# Fitting an antibody to a mixed surface on GTP cyclohydrolase

How do you cover a surface that is both greasy and charged? This site on GTP cyclohydrolase from Falsibacillus mixes leucines and aromatic rings with glutamates and lysines, across helices, strands and loops. A binder has to bury the hydrocarbon while leaving the charges with partners or water.

The target sequence: MLIVDLDFKHPNQEMEQIHEQHLKFLKKYYENKTFMTSGPKLSANGGIIVAGNISRARLEEILKEDPYYQNGFMEFRIIEFSSTLVSSDIGVFFQEEIV

The starting antibody Fv: VH: DVQLQESGPSLVKPSQTLSLTCSVTGDSMSFGIWSWIRKFPGNRLEYMGYVVGSGYTRYNPSLKSRISITRDTSKNQYYLDLNSVTTEDTATYYCANMWDLYWGQGTLVTVSA VL: DIVLTQSPATLSVTPGNSVSLSCRASQSIMFYFHWYQQKSHESPRLLIKYSSVRASGIPSRFRGRGRGTRFRLSINSVETEDFGMYFCQQQALHPWTFGGGTKLEIK

Numbering runs sequentially along each chain. Each design mutates the parent, the best design so far. All structures and effects come from computation, and none is measured by experiment.

## Heavy-chain W99→Y with light-chain M30→F, A92→G and L93→F

Heavy-chain W99 starts against target L23 and L26. Light-chain M30 touches target F8 and N45, A92 grazes P40 and L42, and L93 rests on L42.

Together, these mutations are predicted to be favorable for binding, and this design becomes the parent. Y99 hydrogen-bonds to the backbone of target L23, while F30 adds target P11 and M15. G92 skims P40, and F93 keeps L42. The hydrogen bond and broader nonpolar cover may both help, but their contributions cannot be separated here.

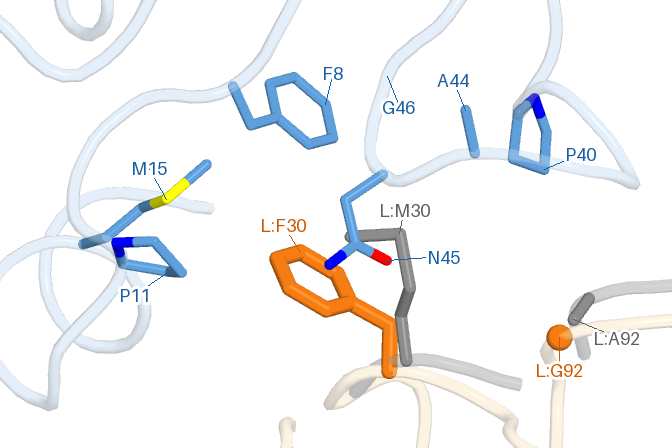
Light-chain M30→F and A92→G near target F8, P11, M15 and P40, with old side chains gray, new ones orange and target residues blue. These views use one predicted model apiece and draw its polar contacts as dashes; the description keeps to bonds found in a majority of the models.

## Light-chain F31→S

Light-chain F31, in CDR-L1, lies against M15, E16 and H19 on a target helix.

With serine there, predicted affinity falls far below the parent's, and no reliable pose emerges. A small polar side chain probably cannot replace the ring's broad contact with the helix.

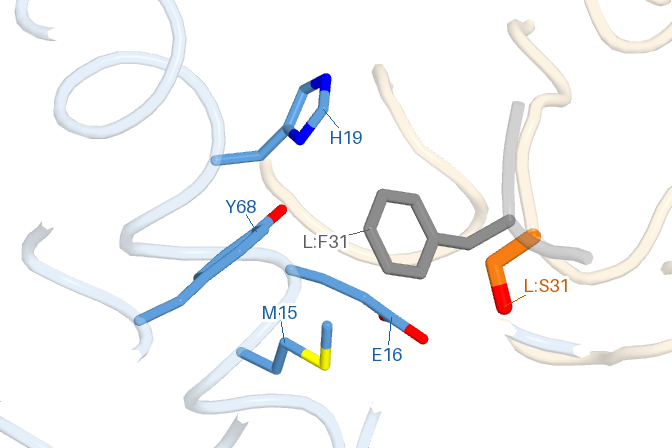
Light-chain F31→S, overlaid on the parent's pose, beside target M15, E16 and H19.

## Light-chain F30→I

The neighboring light-chain F30 spans target F8, P11, M15 and N45.

It seems that isoleucine, placed in the parent, is strongly unfavorable to modelled binding. It trades all those contacts for target A44. Hydrophobicity alone looks insufficient: the shorter, branched side chain probably lacks the ring's reach.

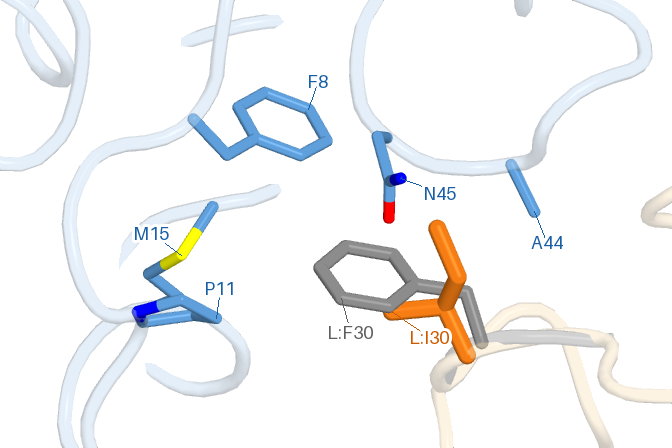
Light-chain F30→I with target F8, P11, M15, A44 and N45.

## Heavy-chain F31→L

In CDR-H1, heavy-chain F31 sits against target K27 and Y30.

F31→L is predicted to be highly unfavorable for binding. Leucine keeps both partners and adds target E31, and heavy-chain D100 gains a salt bridge to K27. However, light-chain S52 loses its contact with target Q13 and its hydrogen bond to E16. A flat ring may seat the antibody better, though the contacts do not fully explain the drop.

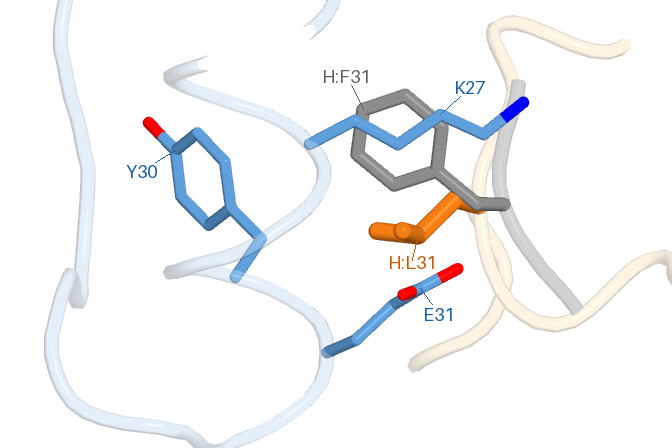
Heavy-chain F31→L beside target K27, Y30 and E31.

## Light-chain Y32→W

Light-chain Y32, also in CDR-L1, rests on target P40.

With tryptophan there, predicted affinity increases relative to the parent, and the mutation is carried forward. W32 keeps P40 and also reaches target F8 and A44. The larger indole likely covers nonpolar surface that tyrosine leaves open.

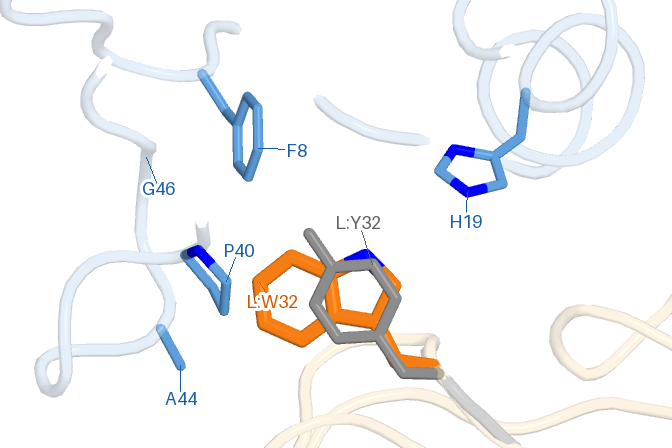
Light-chain Y32→W with target F8, P40 and A44.

## Heavy-chain Y99→N

Heavy-chain Y99, in CDR-H3, touches target L23 and hydrogen-bonds to its backbone.

In this parent, asparagine appears very unfavorable to computed binding, and the complex has no dependable pose. Its amide can form hydrogen bonds, but is probably too short and polar to stand in for tyrosine against a leucine.

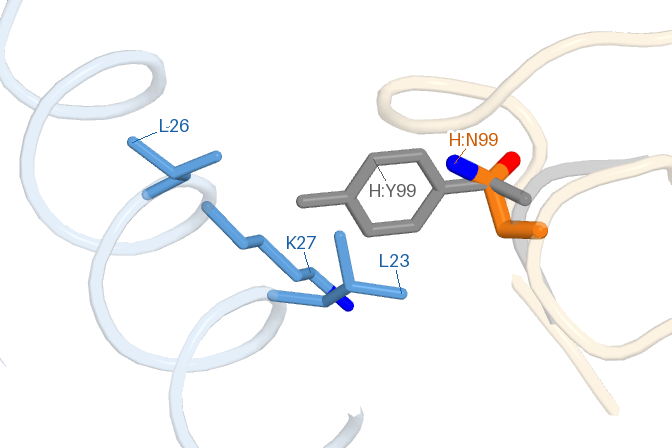
Heavy-chain Y99→N, overlaid on the parent's pose, near target L23, L26 and K27.

## Light-chain S28→D, F30→W, Y50→F and F93→G

Light-chain S28 brushes target A44, F30 covers F8, P11 and M15, and Y50 meets H19 and E20. F93 now spreads across target P40, K41, L42 and A44.

The combination is predicted to be strongly unfavorable for binding, with the antibody's placement left uncertain. Losing the F93 ring is a plausible cause, but added charge, added bulk and a missing hydroxyl arrive with it.

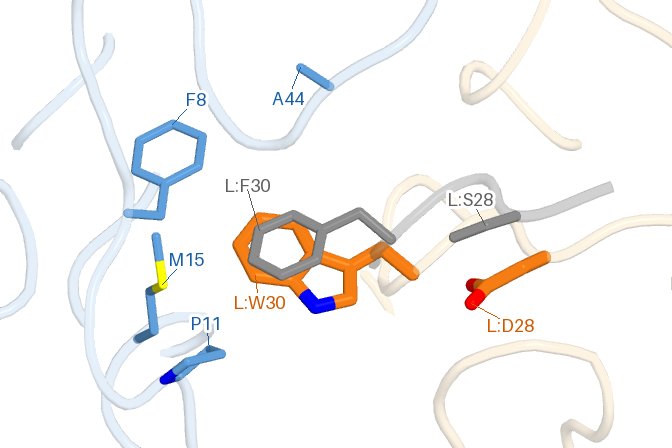
Light-chain F30→W and S28→D near target F8, P11, M15 and A44.

## Light-chain F30→W

This design changes only light-chain F30, the ring against target F8, P11 and M15.

With tryptophan, predicted affinity decreases sharply relative to the parent. W30 keeps those partners and adds target N45, but light-chain W32 shifts off F8 and A44 onto H19, and Y50 loses target E20. The extra bulk seems to displace its neighbors.

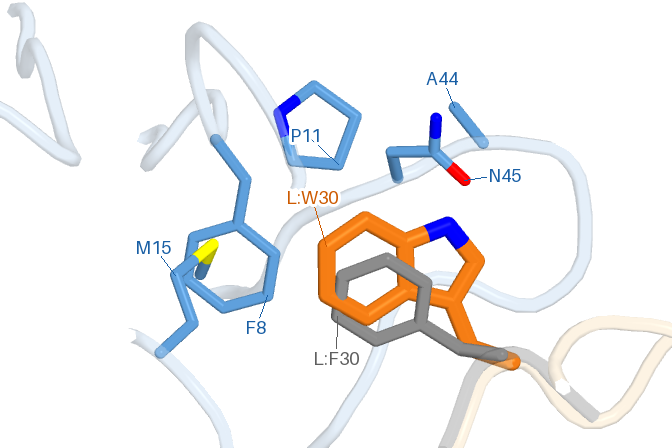
Light-chain F30→W with target F8, P11, M15, A44 and N45.

## Heavy-chain F31→P with light-chain Y50→K, G92→S and F93→W

Heavy-chain F31 contacts target K27 and Y30. Light-chain Y50 meets target H19 and E20, G92 grazes P40, and F93 covers P40, K41, L42 and A44.

Placed in the parent, this set seems highly unfavorable to predicted binding, and yields no trustworthy pose. Two aromatic rings disappear while CDR-L3 gains bulk, so no one mutation can take the blame.

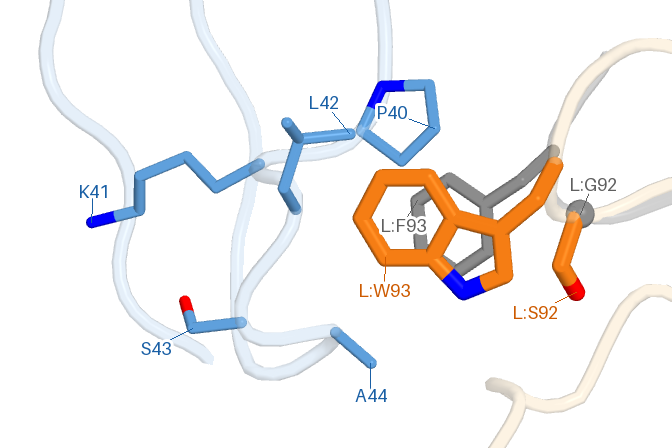
Light-chain F93→W and G92→S, overlaid on the parent's pose, beside target P40, K41, L42 and A44.

## Light-chain Y50→Q

Light-chain Y50, in CDR-L2, leans on target H19 and E20.

Y50→Q is predicted to be very unfavorable for binding, and the docking becomes uncertain. Although these neighbors are polar, a flexible amide may be a poor substitute for a rigid ring lying against them.

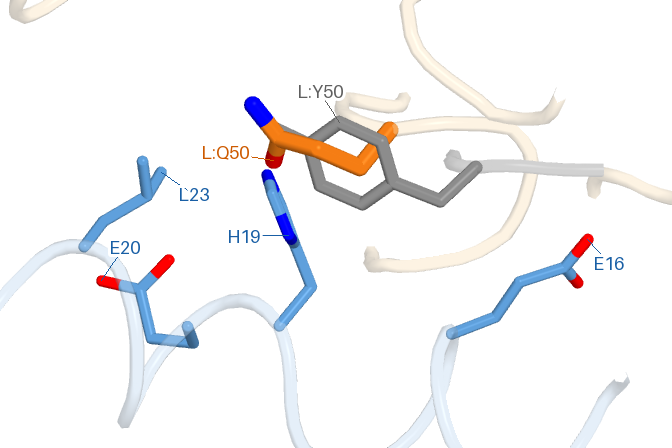
Light-chain Y50→Q near target E16, H19, E20 and L23.

## Heavy-chain F31→Y with light-chain F30→I, F31→G and K49→E

Heavy-chain F31 touches target K27 and Y30, while light-chain F30 and F31 together cover target F8, P11, M15, E16 and H19. Light-chain K49, in the framework, forms a salt bridge with target E20.

This variant's predicted affinity is far below the parent's, with no credible pose. K49→E would put like charges together, but F30→I is already costly alone and glycine removes another ring, so the charge effect is unresolved.

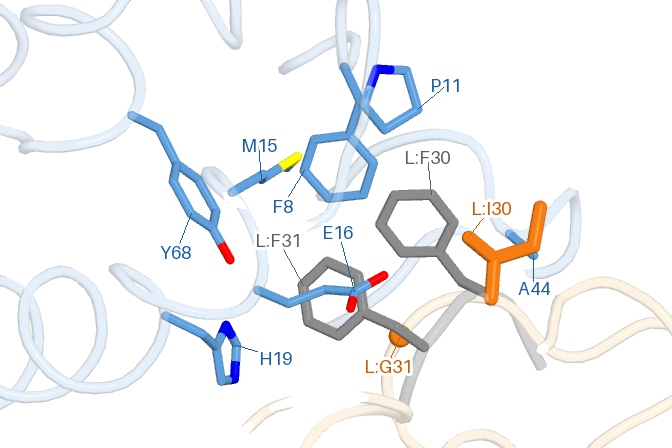
Light-chain F30→I and F31→G, overlaid on the parent's pose, near target F8, P11, M15, E16 and H19.

## Heavy-chain Y99→S

Heavy-chain Y99 offers target L23 both packing and a backbone hydrogen bond.

It seems that serine here is strongly unfavorable to modelled binding, and the pose is unresolved. Serine retains a hydroxyl, but presumably holds it too far from the target and buries little of the leucine.

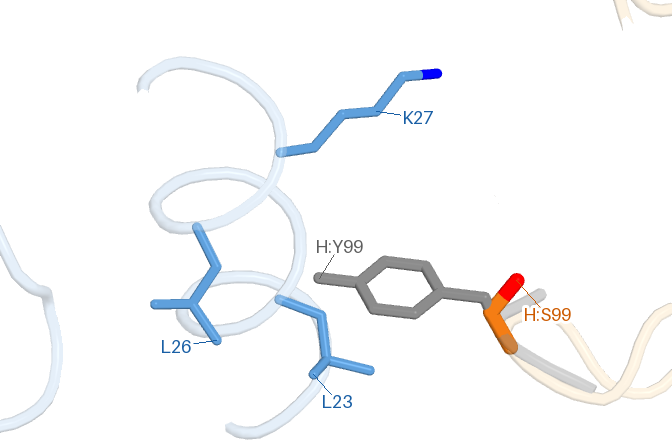
Heavy-chain Y99→S, overlaid on the parent's pose, near target L23, L26 and K27.

## Heavy-chain Y99→F

This mutation removes just the hydroxyl from heavy-chain Y99, the partner of target L23.

Y99→F is predicted to be unfavorable for binding, though less so than asparagine or serine. The ring still touches target L23 and adds K27, but the backbone hydrogen bond goes, as do light-chain S52's contacts with target Q13 and E16. The series suggests that the ring holds the pose and the hydroxyl improves it.

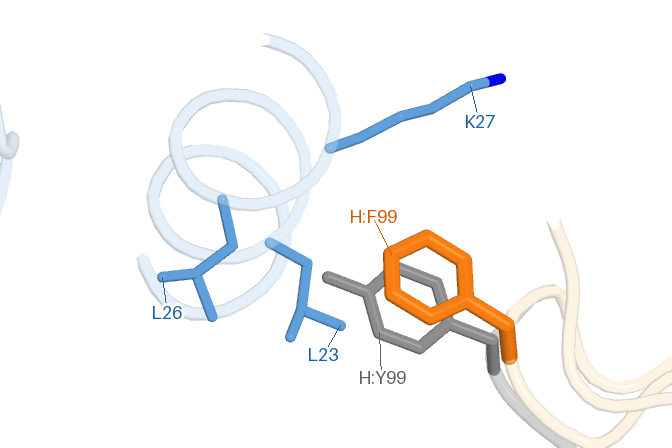
Heavy-chain Y99→F with target L23, L26 and K27.

## Heavy-chain F31→Y

Here a hydroxyl is added to heavy-chain F31, which rests on target K27 and Y30.

With tyrosine, predicted affinity drops steeply relative to the parent, and no convincing pose remains. The hydroxyl may lack room or a partner, but there are no reliable contacts to confirm this.

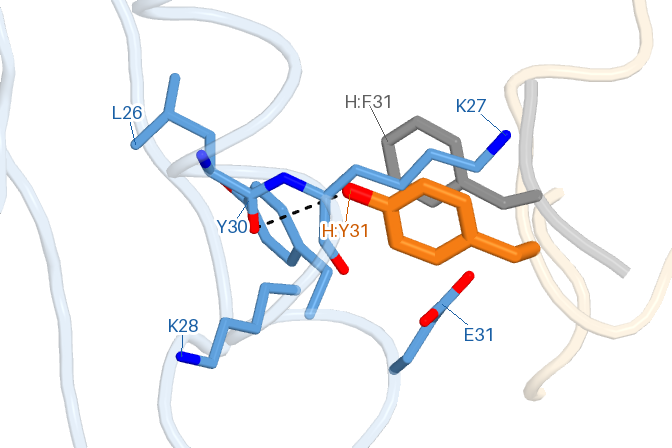
Heavy-chain F31→Y near target L26, K27, Y30 and E31.

## Light-chain W96→F

Light-chain W96, in CDR-L3, makes no consistent contact with the target.

Phenylalanine, placed in the parent, seems favorable to predicted binding, and it is kept. F96 has no steady target partner either, so contacts do not explain the gain. An indirect effect on loop shape or chain pairing is possible.

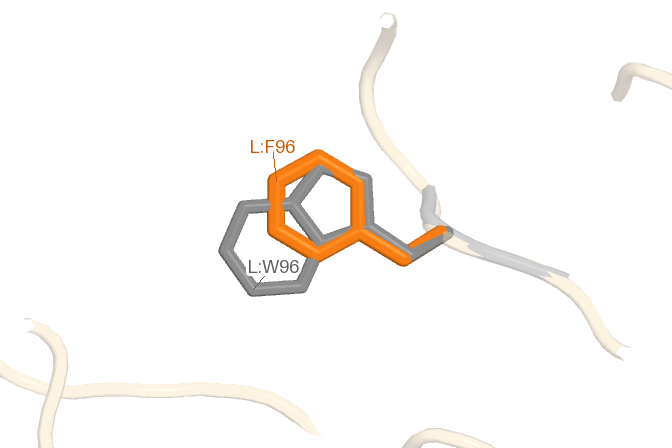
Light-chain W96→F, with no target residue close enough to draw.

## What this target wants

The best design carries heavy-chain W99→Y and light-chain M30→F, Y32→W, A92→G, L93→F and W96→F. It has a confident modelled interface and is predicted to bind far better than the start.

Its sequence: VH: DVQLQESGPSLVKPSQTLSLTCSVTGDSMSFGIWSWIRKFPGNRLEYMGYVVGSGYTRYNPSLKSRISITRDTSKNQYYLDLNSVTTEDTATYYCANMYDLYWGQGTLVTVSA VL: DIVLTQSPATLSVTPGNSVSLSCRASQSIFFWFHWYQQKSHESPRLLIKYSSVRASGIPSRFRGRGRGTRFRLSINSVETEDFGMYFCQQQGFHPFTFGGGTKLEIK

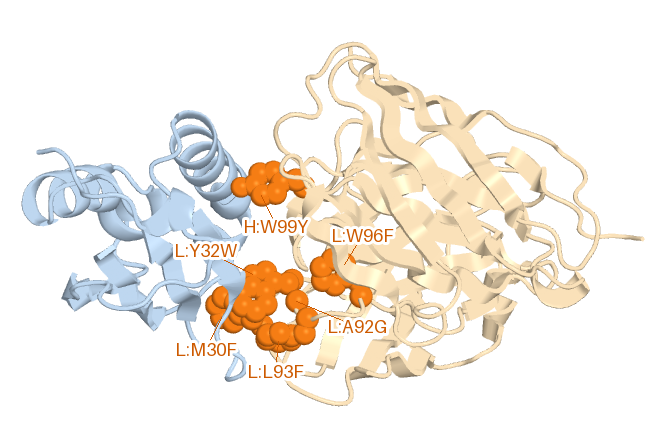
The final complex, with the target pale blue, the antibody pale orange and the mutated side chains as orange spheres.

The predictions favor aromatic rings sized to each position. In the light chain, that means F30 over target F8, P11 and M15, F31 along M15, E16 and H19, W32 across F8, P40 and A44, and Y50 against H19 and E20. In the heavy chain, they favor F31 against target K27 and Y30, and Y99 for both its ring and its hydrogen bond to the L23 backbone.

Light-chain F93 covers target P40, K41, L42 and A44, while light-chain K49 and R67 pair with target E20 and E16. None is mutated alone, so their individual importance is less certain.

The models argue against replacing the tested interface rings with polar or aliphatic side chains, enlarging light-chain F30, or adding a hydroxyl to heavy-chain F31. They favor an extra contact only when the surrounding residues keep their fit.